The target is a bacterial transglutaminase-like domain-containing protein.

Target sequence: MENELKQTFYCDHGHPDIQAVARSLKAGETDPVAIAKLTFYYVRERFPFGFDLYQRKASETLKQGYGVCWNKSLLLVALLRCNQIPAQFGSIPVRRSFVKPAIGAWYWLANNPFYHCLVHAYLNHRWTIMDVTLDKRTYEAFFLPWGVEWGIDWNGVDDVHLYTESVVGPSVTHPDIDAAINKKMGNTELPKCLAAIGNSYMNRQMWKRAEASATAYAQR

Starting nanobody, numbered sequentially along its chain: EVQLVESGGGLVQAGGSLRLFCAASGFTFDDYIYAWLRQAPGKRREWVADIFALGPPRYADSVKDRFTISRDNAKNTVSLQMNSLKPEDTAIYFCARAKPMYPDGSFLSEDDFDYWGQGTQVTVSS

Computed backbone of the complex, before any changes:
């Protein structure tokens, strides 16, 4: 029983809505890998990629219905911990050009390296890396045309990787989630008011383009 | 056993609104994905919207911003509010249920639904 199951201020898995979602994701299943796989796809696919602030609780991202790497990683950690799967909030340094497919020329405003967020989950007696950042529609619209490859389909066993040429250092875990979020994992951010305006504009542009590209992305 | 019964279909003029209901039985209502699908004359059945747990609902691009799926766990019902209806929305609308699983990482296909309603006709006149 580790710190990797605890509630924190931002990882607020005691919230009734987080608990309700976690119960539905378990759905009578007893295999932690099956629960984790369902939780991974729930976060990745029901929460479209969309810019939001660093300092968001997991329950606030659930209500918002979208997020970027830090928002979606935190939501995944909260849901996994709620189902007794040890999970850590982590980050990995990537070249800031990694974000260029999503934001175009604005990537020059990102710090370099950029600290990309992801999750470490304890499954099959090892820590498995899980990246829930990009829903399939966003990946196909923005990253696939640039020739970016990464594991879209998770088999429940292997790590879900980033494209390795963008990675410039090792993945690290953040035992103090709240401190990591308050420091923005070392990334820069505009003041909250200005970030909110910029995020709204970028989201509108990105979602418009993703819709235009989305003929192959459909639920059946 | 789960039974899904649709209601609320009918004839409506273009630009009008209609609300469909799907009554589900069973104490396990909360644990499943509920979806609306539709089949227009001479066409393949197509997914319209789905909802699961407290996560954001999802919509086909053709209905986004016009249709709203919702659920009422106290009444074990799923509803589809359809606004700004167009003649191309004319179809038989089906309520369907699936386990919340993504075994190959893809989204739901027609084969993932284990229970279907009988369907309710929606006809939009021009």
């Amino acid at each position: 029983m580790e710190n990797e199951l605890k509630q924190t201020f931002y990882c607020d898995h005691g919230h009734p809505d987080i608990q309700a979602v976690a119960r539905s994701l378990k759905a009578g299943e007893t295999d932690p890998v099956a629960i984790a796989k369902l939780t991974f796809y729930y976060v990745r696919e029901r929460f479209p990629f969309g810019f939001d602030l660093y300092q968001r609780k997991a329950s606030e991202t659930l209500k918002q219905g979208y997020g970027v790497c830090w928002n979606k990683s935190l939501l995944l950690v909260a849901l996994l911990r709620c189902n007794q799967i040890p999970a850590q909030f982590g980050s990995i340094p990537v070249r800031r050009s990694f974000v260029k497919p999503a934001i175009g020329a604005w990537y020059w405003l990102a710090n370099n390296p950029f600290y990309h967020c992801l999750v470490h989950a304890y499954l099959n007696h090892r820590w498995t890396i899980m990246d829930v950042t990009l829903d399939k529609r966003t990946y196909e619209a923005f990253f696939l045309p640039w020739g970016v490859e990464w594991g879209i389909d998770w088999n429940g066993v292997d790590d879900v990787h980033l494209y390795t040429e963008s990675v410039v250092g090792p993945s690290v875990t953040h035992p103090d989630i709240d401190a990591a979020i308050n420091k923005k994992m070392g990334n820069t951010e505009l003041p909250k008011c200005l970030a909110a305006i910029g995020n709204s504009y970028m989201n509108r542009q990105m979602w418009k383009r993703a819709e235009a590209s989305a003929t192959a992305y459909a639920q059946r | 056993e789960v039974q899904l019964v649709e209601s609320g279909g009918g004839l409506v003029q273009a630009g009008g609104s209609l609300r469909l209901f799907c009554a589900a039985s069973g104490f396990t209502f909360d644990d499943y994905i509920y979806a609306w699908l539709r089949q227009a004359p001479g066409k393949r059945r197509e997914w319209v919207a789905d909802i699961f747990a407290l996560g954001p609902p999802r919509y086909a691009d053709s209905v986004k911003d016009r249709f709203t799926i919702s659920r009422d766990n106290a009444k074990n019902t799923v509803s589809l509010q359809m606004n700004s209806l167009k003649p191309e929305d004319t179809a038989i609308y089906f309520c369907a249920r699936a386990k919340p699983m993504y075994p190959d990482g893809s989204f739901l296909s027609e084969d993932d639904f284990d229970y279907w309603g009988q369907g309710t006709q929606v006809t939009v006149s021009s």

All structures and outcomes here are computed predictions, not laboratory measurements.

Problem. Classify the predicted effect of the binder mutations Asp50Trp+Tyr102Ile on affinity: enhancing, neutral or detrimental?

Solution. Strongly detrimental. In the starting binder, Asp50 in CDR2 forms a salt bridge with target Arg46, and Tyr102 in CDR3 rests against target Leu38 and Tyr41. The variant cannot be placed reliably on the target. Replacing the acid with a bulky, neutral ring is a plausible cause, though neither mutation is isolated. The starting design remains the incumbent.

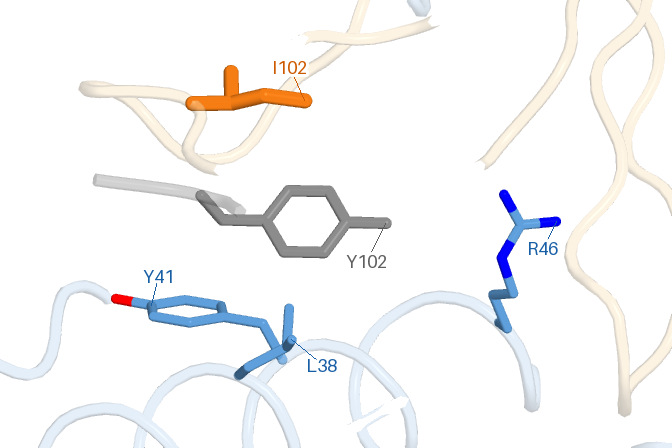
Tyr102Ile on the starting pose, with the old side chain gray, the new one orange, and target Leu38, Tyr41 and Arg46 blue. Each close-up shows one of several predicted models, with close polar atoms joined by dashes; the description keeps to bonds found in a majority of the models.

Problem. Comment on whether Ala53Val+Asp104Glu favours or disfavours binding.

Solution. It favours predicted binding, and both mutations carry forward. In CDR2, Ala53 touches target Val21, while the larger valine also reaches target Ser24, perhaps fitting the helix more snugly. In CDR3, Asp104 grazes target Tyr41 and Asp153, whereas glutamate finds no lasting partner. The backbone hydrogen bond to target Tyr42 moves from binder Gly55 to Leu54, and binder Pro100 leaves target Leu38.

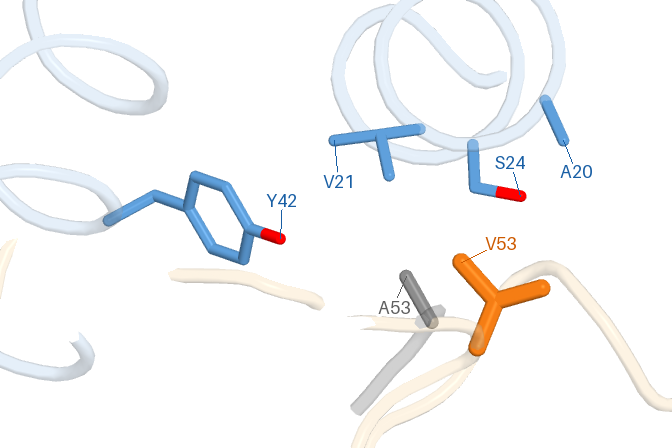
Ala53Val beside target Ala20, Val21, Ser24 and Tyr42.

Problem. Would ordering Asp30Pro+Pro56Tyr give me a better binder than the incumbent?

Solution. No, a much worse one is predicted, with no dependable bound structure. The incumbent's Asp30 in CDR1 makes a backbone hydrogen bond to target Ser24. Its Pro56 in CDR2 makes one to target Arg46 and nestles against target Arg46, Phe47 and Gly65. Tyrosine may not fit that niche, and proline may distort CDR1.

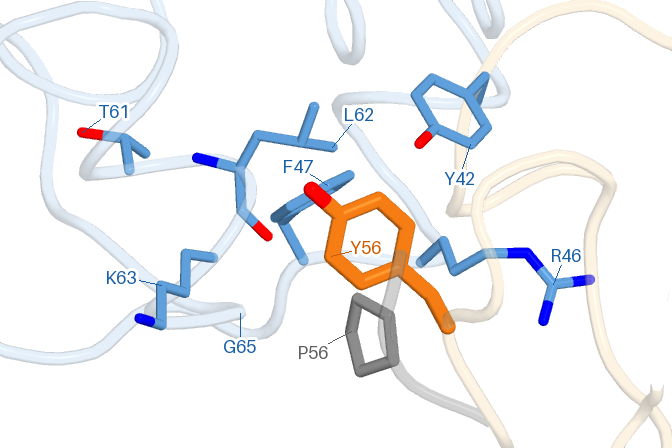
Pro56Tyr on the incumbent's pose, near target Arg46, Phe47 and Gly65.

Problem. Does Leu54Trp+Pro56Leu leave affinity intact?

Solution. No, predicted affinity drops sharply. In CDR2, Leu54 lies against target Asp17, Val21 and Leu62, near Pro56's contact with target Arg46. The variant's binding mode is unresolved, but tryptophan could crowd the helix, and losing the proline ring could loosen the loop.

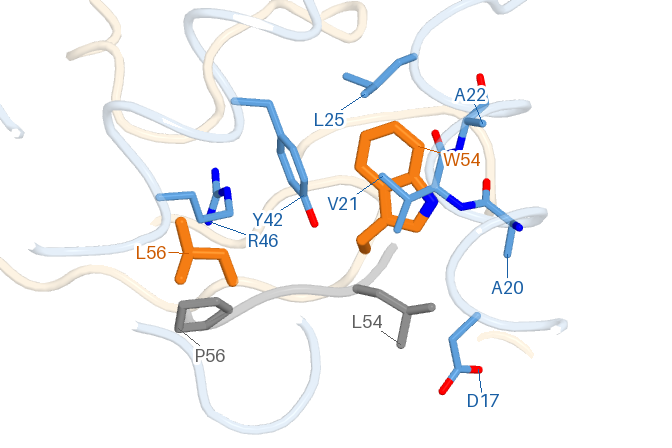
Leu54Trp+Pro56Leu on the incumbent's pose, near target Asp17, Val21, Tyr42 and Arg46.

Problem. Does Tyr34Thr+Glu104Asp do anything to binding at all?

Solution. Yes, it strengthens modelled binding and becomes the incumbent. Where Glu104 has no stable partner, the restored aspartate forms a salt bridge with target Lys136, which may help. Position 34 in CDR1 holds no steady contact as tyrosine or threonine, so the contacts cannot explain any contribution it makes.

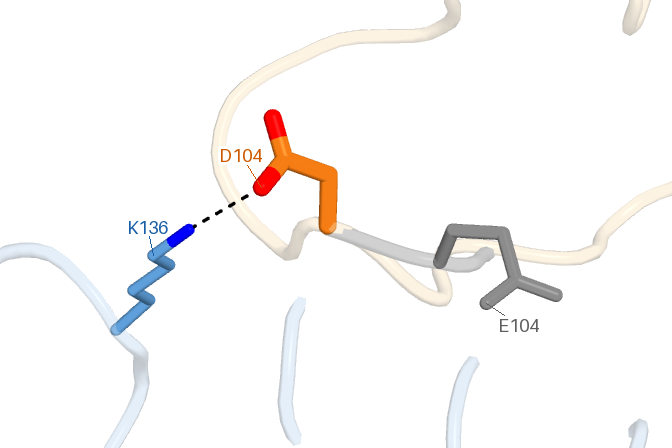
Glu104Asp beside target Lys136.

Problem. Is Leu54Ser+Lys99Leu enhancing, neutral or detrimental for affinity?

Solution. Highly detrimental in the prediction. Ser54 keeps the backbone hydrogen bond to target Tyr42 but loses leucine's packing against target Asp17 and Val21. Binder Phe52 also loses touch with target Arg46. Position 99 in CDR3 has no lasting contact either way, so the missing nonpolar surface at 54 is the likelier explanation.

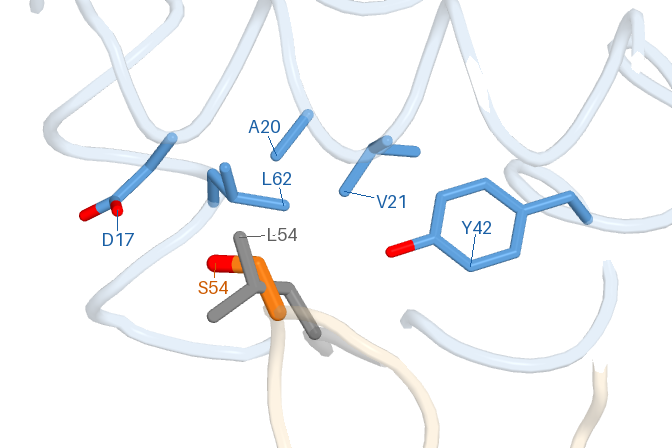
Leu54Ser among target Asp17, Val21, Tyr42 and Leu62.

Problem. Does Phe52Trp+Asp104Pro favour or disfavour binding?

Solution. It heavily disfavours computed binding, leaving no trustworthy complex. Phe52 in CDR2 sits among target Ser24, Leu25, Tyr42 and Arg46, a space that may be too tight for tryptophan. Proline at 104 also removes the charge that pairs with target Lys136.

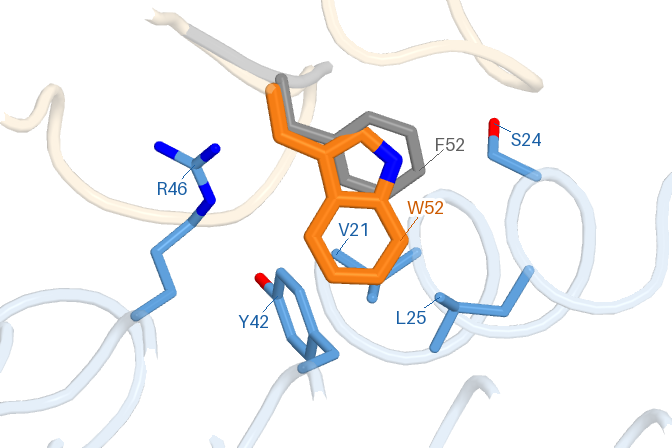
Phe52Trp on the incumbent's pose, among target Ser24, Leu25, Tyr42 and Arg46.

Problem. Would Pro56Asp+Tyr102Val give me a better binder than I have now?

Solution. No, it is expected to bind far worse, and its placement is uncertain. The incumbent's Tyr102 leans on target Tyr41, Tyr42 and Glu45 and hydrogen-bonds to target Arg46, which valine is unlikely to reproduce. Aspartate at 56 would put a charge beside target Phe47 and, like tyrosine and leucine, forfeit proline's compact ring. Either mutation could be responsible.

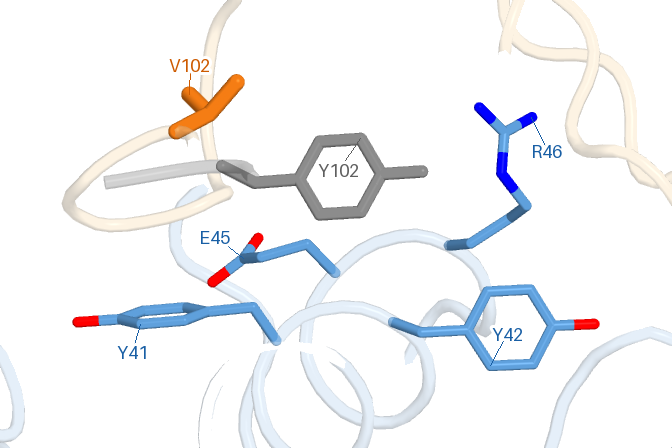
Tyr102Val on the incumbent's pose, near target Tyr41, Tyr42, Glu45 and Arg46.

Problem. Is affinity left intact by Leu54Phe+Asp104Tyr?

Solution. No, modelled affinity falls steeply, and no clear binding mode emerges. A rigid phenyl ring may fit poorly where leucine meets target Asp17 and Val21, while tyrosine cannot keep the salt bridge to target Lys136.

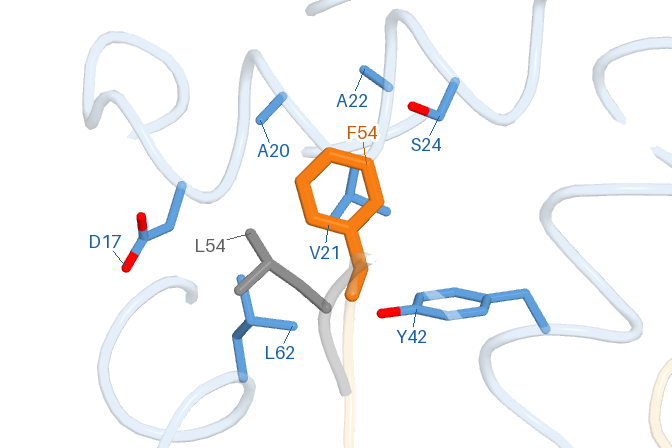
Leu54Phe on the incumbent's pose, near target Asp17, Val21 and Tyr42.

Problem. Does Asp31Asn+Asp104Phe have any effect on binding?

Solution. Yes, it greatly weakens predicted binding. Position 31 in CDR1 touches target Ala27 before and after. Phe104 trades the salt bridge with target Lys136 for packing against target Leu25, Leu38, Tyr41, Tyr42 and Arg46, and binder Val53 regains target Ser24. More contact need not mean a better design: the lost charges or a rearranged CDR3 may outweigh it.

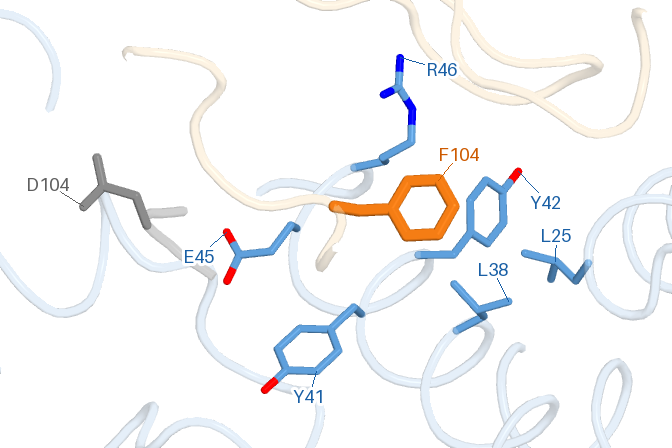
Asp104Phe with the incumbent laid onto the new pose, among target Leu25, Leu38, Tyr41, Tyr42 and Arg46.

Problem. Classify Leu54Asn+Gly55His: enhancing, neutral or detrimental?

Solution. Severely detrimental to computed affinity, with no reliable docking. Asparagine puts a polar group where leucine covers target Val21. Gly55 in CDR2 only brushes target Tyr42, Arg46, Phe47 and Leu62, but those neighbours may leave little room for histidine.

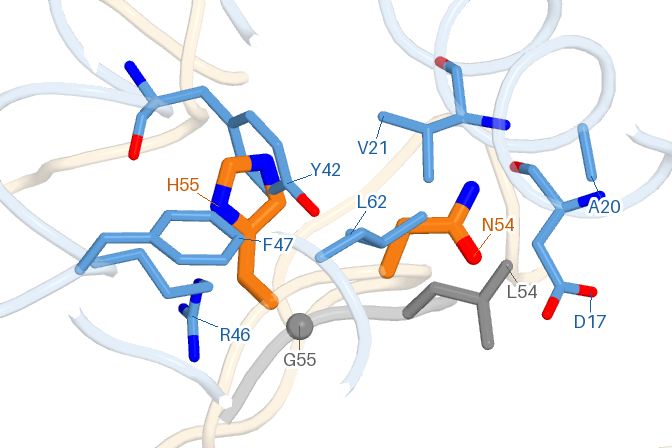
Leu54Asn+Gly55His on the incumbent's pose, near target Val21, Tyr42, Arg46, Phe47 and Leu62.

Problem. Comment on whether Leu54Phe+Gly105Asn favours or disfavours binding.

Solution. It strongly disfavours predicted binding, and the complex is poorly defined. Gly105 in CDR3 skims target Glu45 and Lys136, where a side chain might intrude. Both variants carrying Leu54Phe fare badly, suggesting that the ring cannot replace leucine against target Asp17 and Val21.

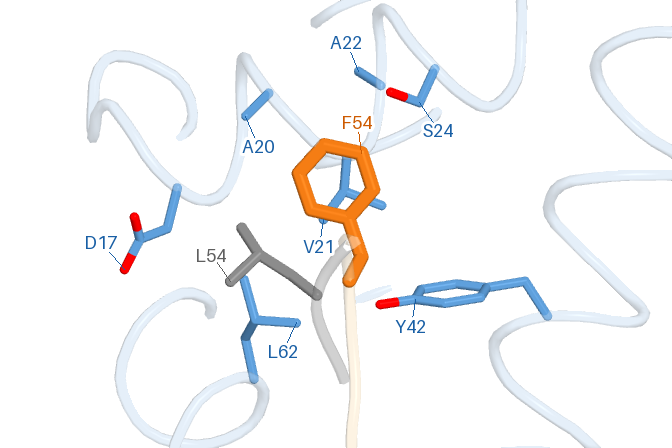
Leu54Phe on the incumbent's pose, beside target Asp17, Ala20, Val21 and Leu62.

Problem. Would ordering Val53Trp+Ser106Trp get me a better binder?

Solution. No, the prediction is a far worse binder with no settled position. Val53 lightly touches target Ala20, Val21 and Ser24, and tryptophan may be too large so near that helix. Ser106 in CDR3 has no persistent contact, so any effect there is unexplained.

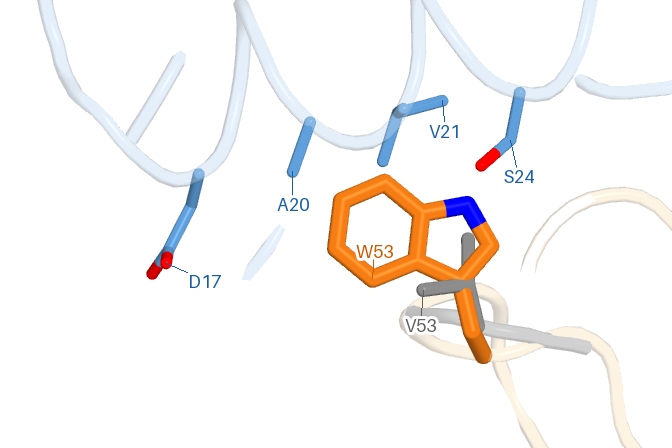
Val53Trp on the incumbent's pose, near target Asp17, Ala20, Val21 and Ser24.

Problem. Does Asp31Phe+Leu54Arg leave affinity unchanged?

Solution. No, expected affinity drops a long way, and the new contacts cannot be assigned. Phenylalanine adds bulk where Asp31 meets target Ala27. Arginine might seem a partner for target Asp17, but its long, charged side chain probably suits target Val21 less well than leucine does.

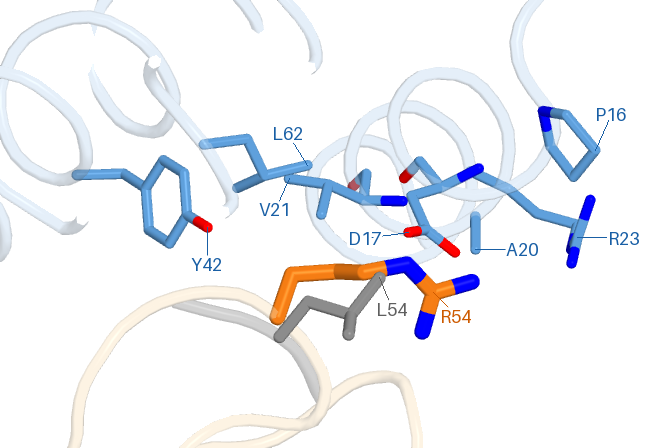
Leu54Arg on the incumbent's pose, near target Asp17, Val21, Arg23 and Tyr42.

Problem. Does Asp30Thr+Lys99Phe do anything to binding?

Solution. Yes, modelled binding is much weaker, with no credible bound arrangement. The old contacts do not explain this: threonine could in principle keep Asp30's backbone hydrogen bond to target Ser24, and Lys99 has no steady partner on the target.

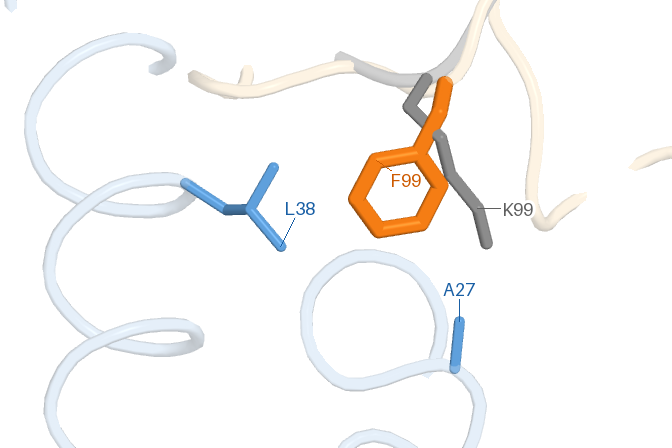
Lys99Phe on the incumbent's pose, with target Ala27 and Leu38.

Problem. Classify the effect of Tyr102Asp+Pro103Asp: enhancing, neutral or detrimental?

Solution. Enhancing for predicted affinity, so both CDR3 mutations are kept. Position 102 gives up target Tyr41, Tyr42, Glu45 and Arg46 and settles against target Leu38. Pro103 grazes target Tyr41 and Asp153, and Asp103 only the tyrosine. The acids may complement nearby target Lys37, but neither forms a salt bridge, and the contacts leave the gain largely unexplained.

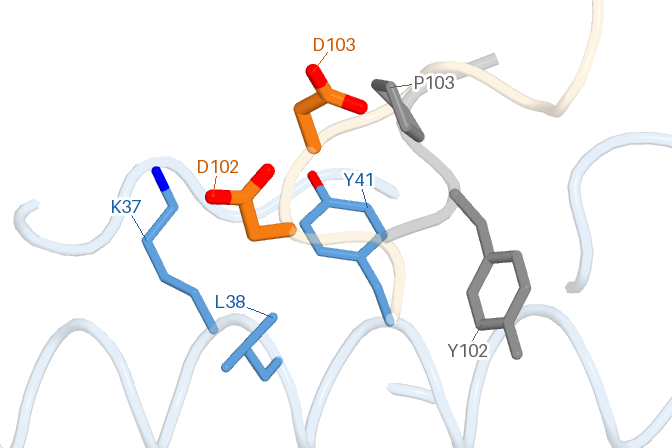
Tyr102Asp+Pro103Asp with the earlier binder laid onto the new pose, near target Lys37, Leu38 and Tyr41.

The best design overall carries Tyr34Thr+Ala53Val+Tyr102Asp+Pro103Asp and is predicted to bind far better than the start.

Final sequence: EVQLVESGGGLVQAGGSLRLFCAASGFTFDDYITAWLRQAPGKRREWVADIFVLGPPRYADSVKDRFTISRDNAKNTVSLQMNSLKPEDTAIYFCARAKPMDDDGSFLSEDDFDYWGQGTQVTVSS

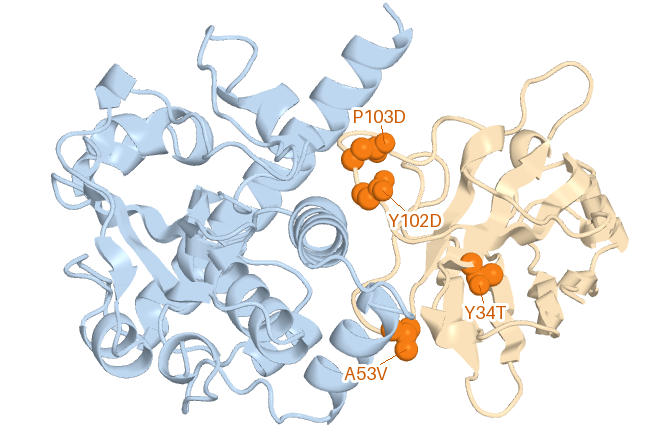
The final complex, with the target pale blue, the binder pale orange and side chains that differ from the start as orange spheres.

The predictions favour a closely fitting CDR2: an acid at 50 for target Arg46, phenylalanine at 52 against target Ser24, Leu25 and Tyr42, and valine at 53 and leucine at 54 over target Val21. Gly55 and Pro56 keep the loop compact beside target Arg46 and Phe47. Around this core, binder Asp30 and Asp31 meet target Ser24 and Ala27, and framework Asp61 pairs with target Arg137.

In CDR3, Pro100 and Met101 rest on target Leu25 and Glu45, and the favoured design has aspartates at 102 to 104. Position 102 needs no aromatic ring. The role of Asp104 is less certain, since it ends up near the like-charged target Asp153, without its earlier salt bridge.

The predictions disfavour added bulk at binder positions 50 and 52 to 56, polar or aromatic replacements for Leu54, loss of Pro56, aromatics or proline at 104, and hydrophobic replacements for Lys99. Because every variant pairs two mutations, each of these preferences is an inference.